# Minibinder mutations against a Pseudomonas glutathione S-transferase family protein

A phenylalanine near the C terminus marks one edge of the site on this target, a glutathione S-transferase family protein from Pseudomonas. The 63-residue starting binder sets its helix beside that ring, among the target's helices, and pairs its second strand with a target strand.

Target sequence: MALNPAGKVPTLVDHTSTPPLVINQSNAIIQFADAKAPGRLAPAHSGPKRDRVLDRYFFFVTDVIGPSHAAFFLRQAGLIDAATVIDQRVIEQLVYAERFLTGDFMAGDQFSMADISAFTIAASIHDRLDWAVLSRLSRWFDAIEARPAVQRGLKAFQNH

Starting binder: MRIRPKRNGKDVSIDLDELDEVQRHNFRFHAVFFSNHLEARPDEEIRLEVRFGDDLSLEIESD

This is the structural model for those sequences.
Amino acid sequence: MALNPAGKVPTLVDHTSTPPLVINQSNAIIQFADAKAPGRLAPAHSGPKRDRVLDRYFFFVTDVIGPSHAAFFLRQAGLIDAATVIDQRVIEQLVYAERFLTGDFMAGDQFSMADISAFTIAASIHDRLDWAVLSRLSRWFDAIEARPAVQRGLKAFQNH
Amino acid sequence: MRIRPKRNGKDVSIDLDELDEVQRHNFRFHAVFFSNHLEARPDEEIRLEVRFGDDLSLEIESD
Repeated sequence: MALNPAGKVPTLVDHTSTPPLVINQSNAIIQFADAKAPGRLAPAHSGPKRDRVLDRYFFFVTDVIGPSHAAFFLRQAGLIDAATVIDQRVIEQLVYAERFLTGDFMAGDQFSMADISAFTIAASIHDRLDWAVLSRLSRWFDAIEARPAVQRGLKAFQNH
Repeated sequence: MRIRPKRNGKDVSIDLDELDEVQRHNFRFHAVFFSNHLEARPDEEIRLEVRFGDDLSLEIESD
């Protein structure tokens, strides 16, 4: 019953629809939002730039976030050695992503949804990363964190 | 635009450090995402609720 990750997967309800629209998957929620404001967090039209944004967005979703949450559930079940194996892979995948930063952003020359998926998982495991040897990732993290809209999202909770 | 954490439909103050690792990431992810997504449309009516299981949610509304 269990410790199904789906039990913690968010559900979006859009109350401006009649009847209200219900979406049960985080990535579907993100695609729903992108479609409502095309061009905002990914290029509006199909093409290589949009493909790169989706490629990098899903890299962080499938290779970093997903495994990181699986390790959490293994720890909750008392399977610490198995969780540690996955935690190490998670760190290695996030470290690998430093090579995506040939410029300022994870998927090219503009801020995109790929930076959001990357930033939030990097924030979640922040203390596990050796930032001193990750100069590109460190500069990128500080720059993304400093963006006003990111700050507003972070401050939706406790500001102290 | 307002993003308000809720527990059982009531406004709450939630310290991210009080949440488990998965909840904390999901809250941070959606709050950051929607704050960035909705910045460009300040006059659009927005009434979204992102629910996390049975009792926690983020309410996202335009001003």

All structures and binding effects described here are computed predictions, not laboratory measurements. Each trial mutates the parent sequence, meaning the best design so far.

Trial 1. Relative to the parent sequence, N36M is predicted to bind worse. On the binder helix, N36 sits against target L41, F111, I116 and A149, of which methionine keeps only F111 and A149. The longer side chain may fit poorly despite the hydrophobic surroundings, and N36 stays.

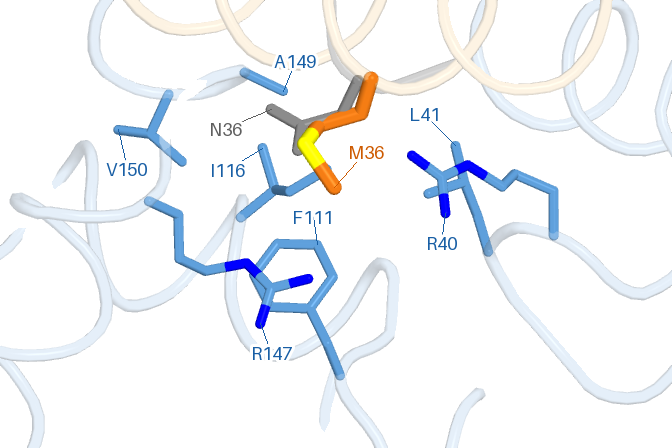
N36M near target L41, F111, I116 and A149, with the old side chain gray, the new one orange and target residues blue. Throughout, dashed lines are the polar contacts of just the one model drawn; the text counts only contacts that most of the models share.

Trial 2. Against the parent sequence, E39L likely ties on predicted binding. This binder loop residue gives up target A149 and a salt bridge to R152, and the leucine only grazes target R40. The charge pair appears dispensable, but the mutation is not kept.

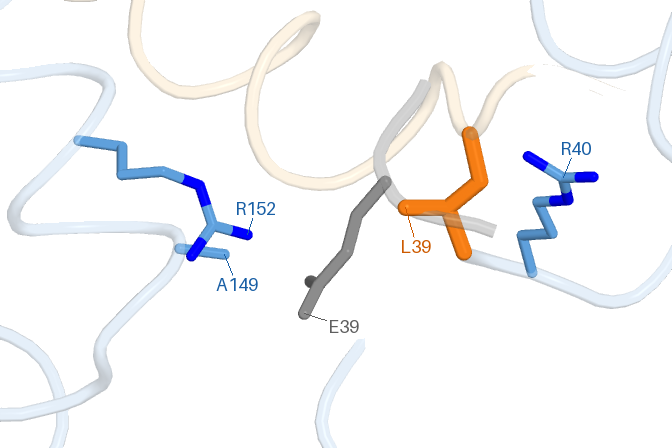
E39L with target R40, A149 and R152.

Trial 3. The I46L, R51N and L58V variant is predicted to associate about as readily as the parent sequence. Binder N51 meets target K8 but loses the arginine's backbone pairing with T11 and contact with V13. Binder L46 brushes target D14 and F32, while V58 rests more firmly on target F157. Gains may offset losses, and none of the mutations carries forward.

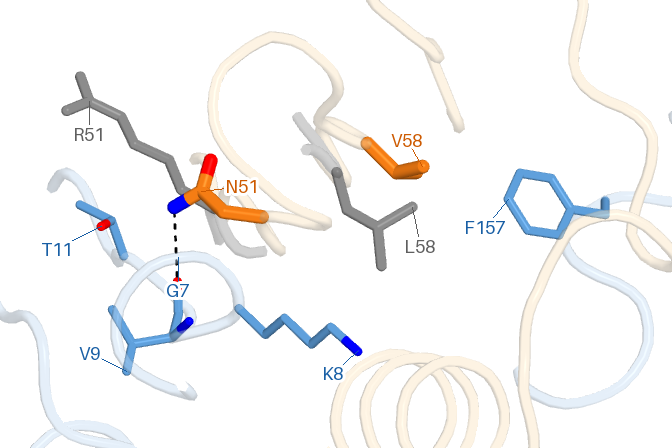
R51N and L58V near target K8, T11 and F157, with the old binder laid onto the new pose.

Trial 4. Relative to the parent sequence, R47W is expected to bind about the same. Either residue on the binder's second strand lies against target H15 and pairs with its backbone. Such pairing needs no particular side chain, which may explain the tolerance. R47 remains.

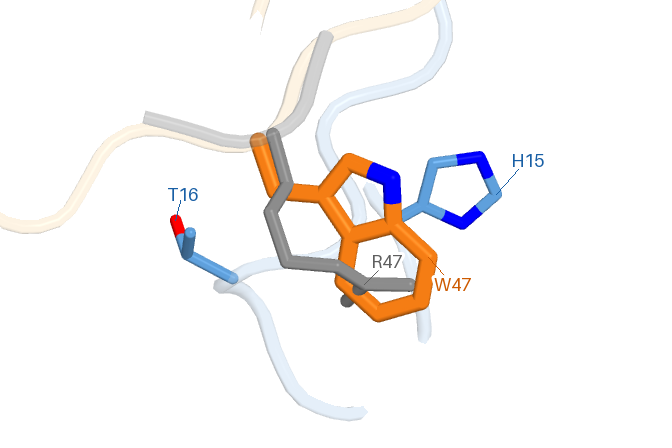
R47W beside target H15 and T16.

Trial 5. Against the parent sequence, E45M roughly ties on computed binding. The binder's loop glutamate has no steady partner, and methionine only skims target T16, probably burying too little surface to matter. E45 stays.

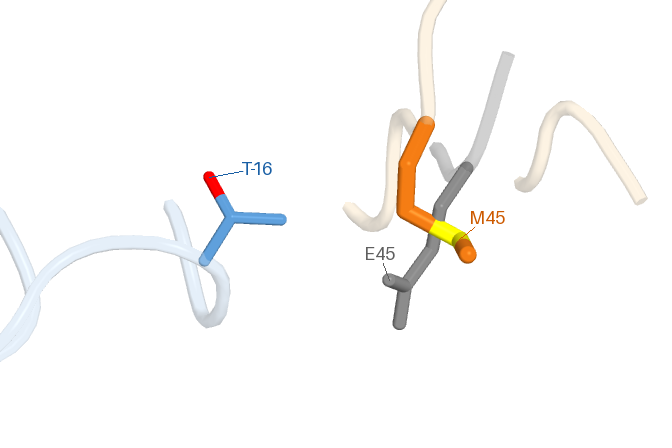
E45M beside target T16.

Trial 6. The D20P variant is modelled to associate about as readily as the parent sequence. Just ahead of the binder helix, proline preserves contact with target F72 but cannot form the salt bridge to K8. That bridge seems to contribute little. The parent sequence is unchanged.

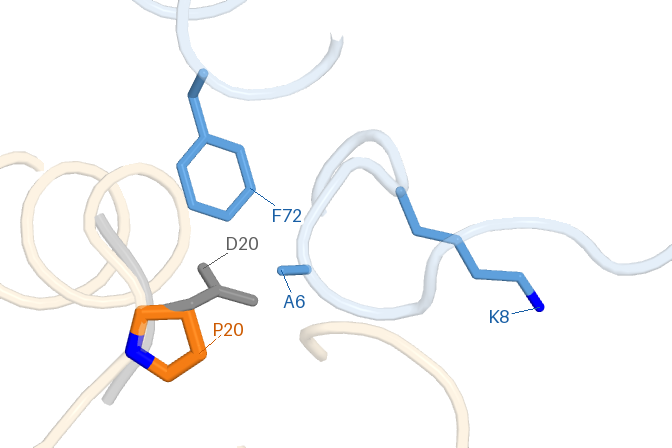
D20P with target A6, K8 and F72.

Trial 7. Relative to the parent sequence, V50T is predicted to bind about the same. Both side chains touch target P10 from the binder's second strand, and their similar branched shapes plausibly make them interchangeable here. V50 is retained.

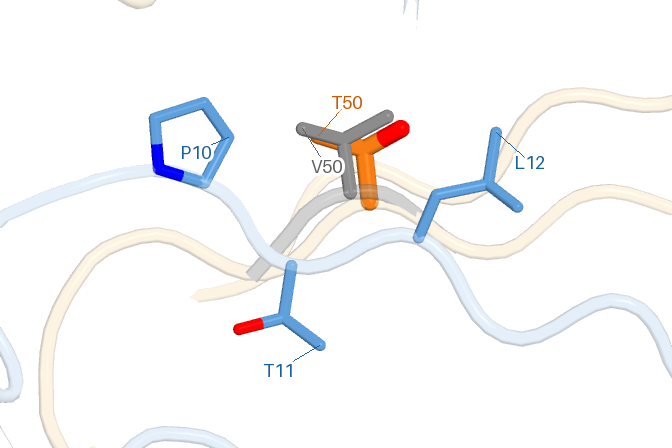
V50T with target P10, T11 and L12.

Trial 8. Against the parent sequence, the combination L16F, F29W and N36L loses on predicted binding and is dropped. The variant cannot be placed reliably, so its contacts are unknown. In the parent sequence, binder L16 touches target F157, and binder F29 nestles among target I30, Y57, I116, S117 and T120. Tryptophan might crowd that pocket, or replacing binder N36 might again be costly.

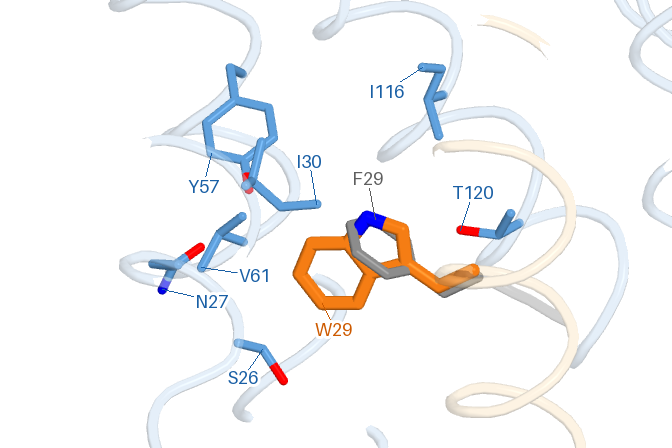
F29W among target I30, Y57, I116 and T120.

Trial 9. The F33N, E39I and L58V variant is predicted to associate far less readily than the parent sequence and is discarded. No dependable bound arrangement emerges. Binder F33 normally fills a hydrophobic patch of target I30, A33, L41 and I116, which a small polar amide would cover poorly. F33N is the likeliest cause, though unproven, since L58V and a similar change at position 39 appear in earlier ties.

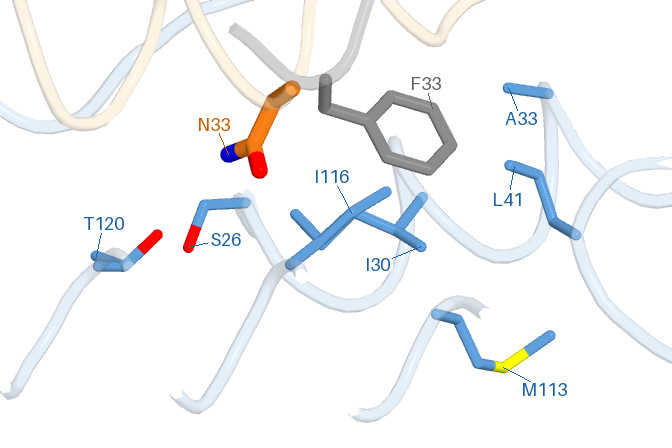
F33N among target I30, A33, L41 and I116.

Trial 10. Relative to the parent sequence, F52H is expected to bind about the same. Either ring leans on target P10 from a binder loop, suggesting that a more polar ring suffices. F52 stays.

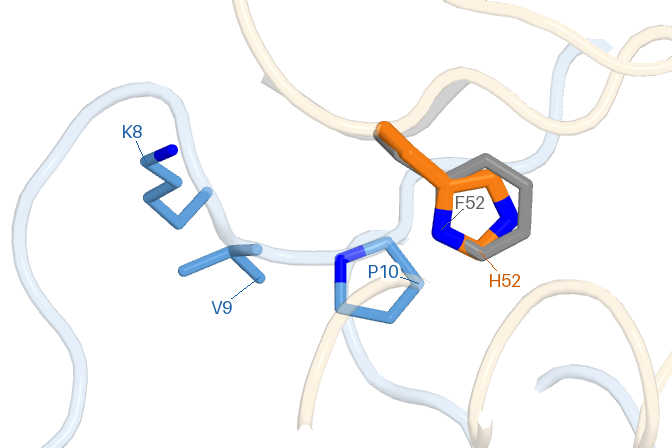
F52H near target K8, V9 and P10.

Trial 11. Against the parent sequence, L16P wins on predicted binding. This binder loop position keeps its contact with target F157. Elsewhere, binder S13 gains a hydrogen bond to the target N159 backbone and binder F27 reaches target A156, while other contacts lapse. Proline may stiffen the loop favorably, though the contacts alone do not explain the gain. The variant becomes the parent sequence.

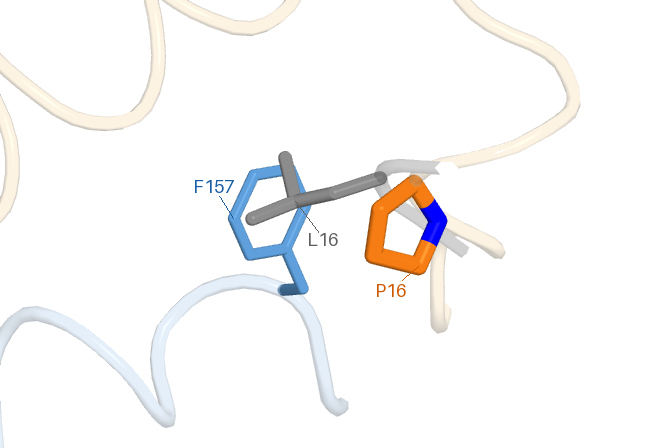
L16P beside target F157.

Trial 12. The H25D, H30F and L48W variant is predicted to associate far more readily than the parent sequence. On the binder helix, D25 trades histidine's broad packing and hydrogen bond to target T120 for hydrogen bonds to target H69 and S124. Binder F30 extends beyond target P10 to S26, I29 and I30. On the second strand, W48 retains target L12, D14 and F32, adds A33 and K36, and hydrogen-bonds to D14. Binder I14 also shifts its backbone pairing from target F157 to A156 and Q158. Fuller aromatic packing and better polar matching may both help, but no mutation is isolated. All three carry forward.

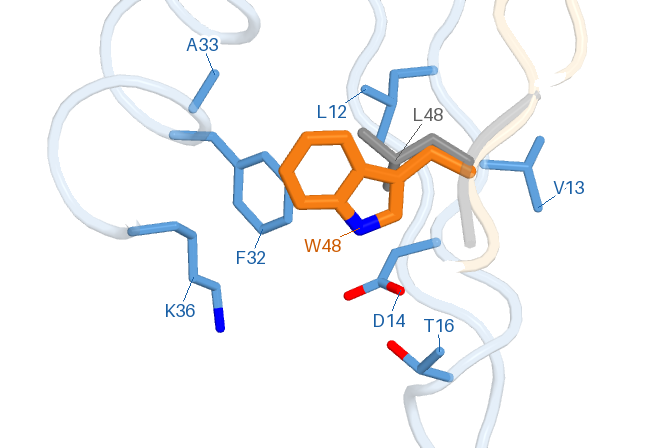
L48W among target L12, D14, F32, A33 and K36.

Trial 13. Relative to the parent sequence, I14M, V22E and R28Y together are predicted to bind far worse. Binder M14 pairs with the backbone of target F157 instead of A156 and Q158, and binder Y28 loses target A123. Binder E22 keeps valine's neighbors, target H69, F72 and F73, placing a charge against aromatic rings. That mismatch or the shifted loop could be responsible. None is kept.

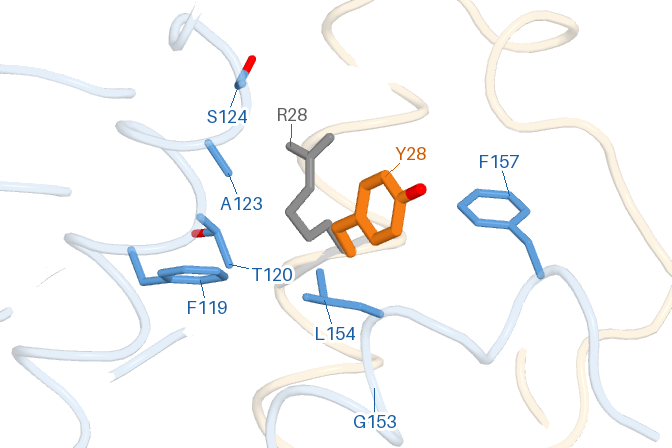
R28Y near target A123, G153, L154 and F157.

Trial 14. Against the parent sequence, the set I14L, E21P and R28Y loses heavily on computed binding. The binder loop again shifts its pairing to target F157, and Y28 again misses target A123. Binder P21 keeps target F72 but forfeits a hydrogen bond to S68 and a salt bridge to R75. The repetition casts suspicion on binder positions 14 and 28 without separating them. The parent sequence stands.

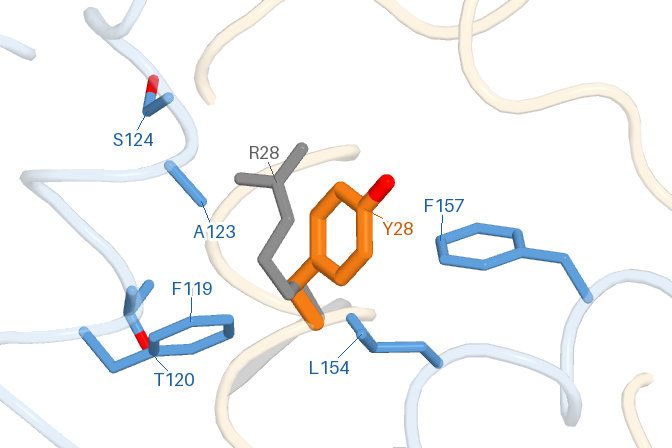
R28Y with target A123, S124, L154 and F157.

Trial 15. The P5F, S13N and E49S variant is modelled to associate far less readily than the parent sequence. Binder F5 still touches target A156, and S49 preserves the hydrogen bonds to target V13 and H15. Binder N13 stays against target Q158 but loses the backbone hydrogen bond. A disturbed loop is possible, although so small a contact change hardly explains the drop. The mutations are discarded.

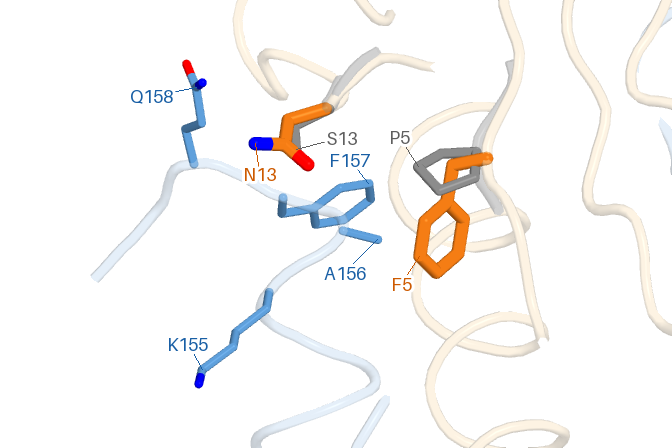
S13N and P5F near target A156, F157 and Q158.

Trial 16. Relative to the parent sequence, A31E is predicted to bind far worse. On the binder helix, alanine sits against target G153, while glutamate also reaches A156. Binder I14 loses its backbone bond to target A156, and S13 loses its hold on target Q158. The larger, charged side chain probably disrupts that neighboring pairing, and A31 stays.

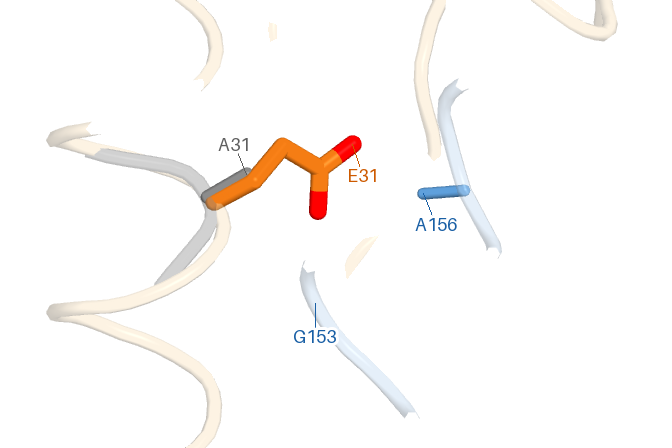
A31E beside target G153 and A156.

The best design overall comes from trial 12, carries L16P, H25D, H30F and L48W, and is predicted to bind far better than the start, with a confidently modelled interface.

Final binder: MRIRPKRNGKDVSIDPDELDEVQRDNFRFFAVFFSNHLEARPDEEIRWEVRFGDDLSLEIESD

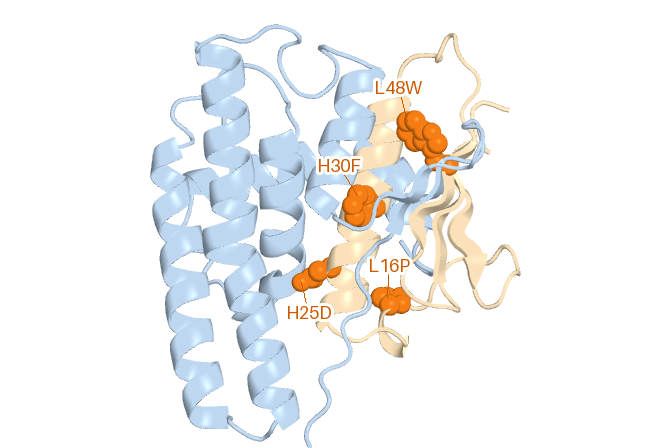
The final complex, with the target pale blue, the binder pale orange and side chains that differ from the start as orange spheres.

The predictions favor a binder helix with a hydrophobic face, where F29, F30, V32 and F33 cover the surface around target I30 and I116. They also favor a small residue at binder position 31, asparagine at 36 and proline at 16. A hydrogen-bond acceptor at 25, phenylalanine at 30 and tryptophan at 48 are supported as a group.

Backbone pairing holds the edges, with binder positions 47, 49 and 51 along the target strand and binder I14 beside target A156 and Q158. Binder positions 20, 39, 45, 47, 50 and 52 tolerate the single mutations tried. The predictions disfavor glutamate at 31 and methionine at 36. Less directly, they argue against enlarging F29, making F33 small and polar, replacing I14 and R28 together, or loosening the binder loop's hold on target Q158.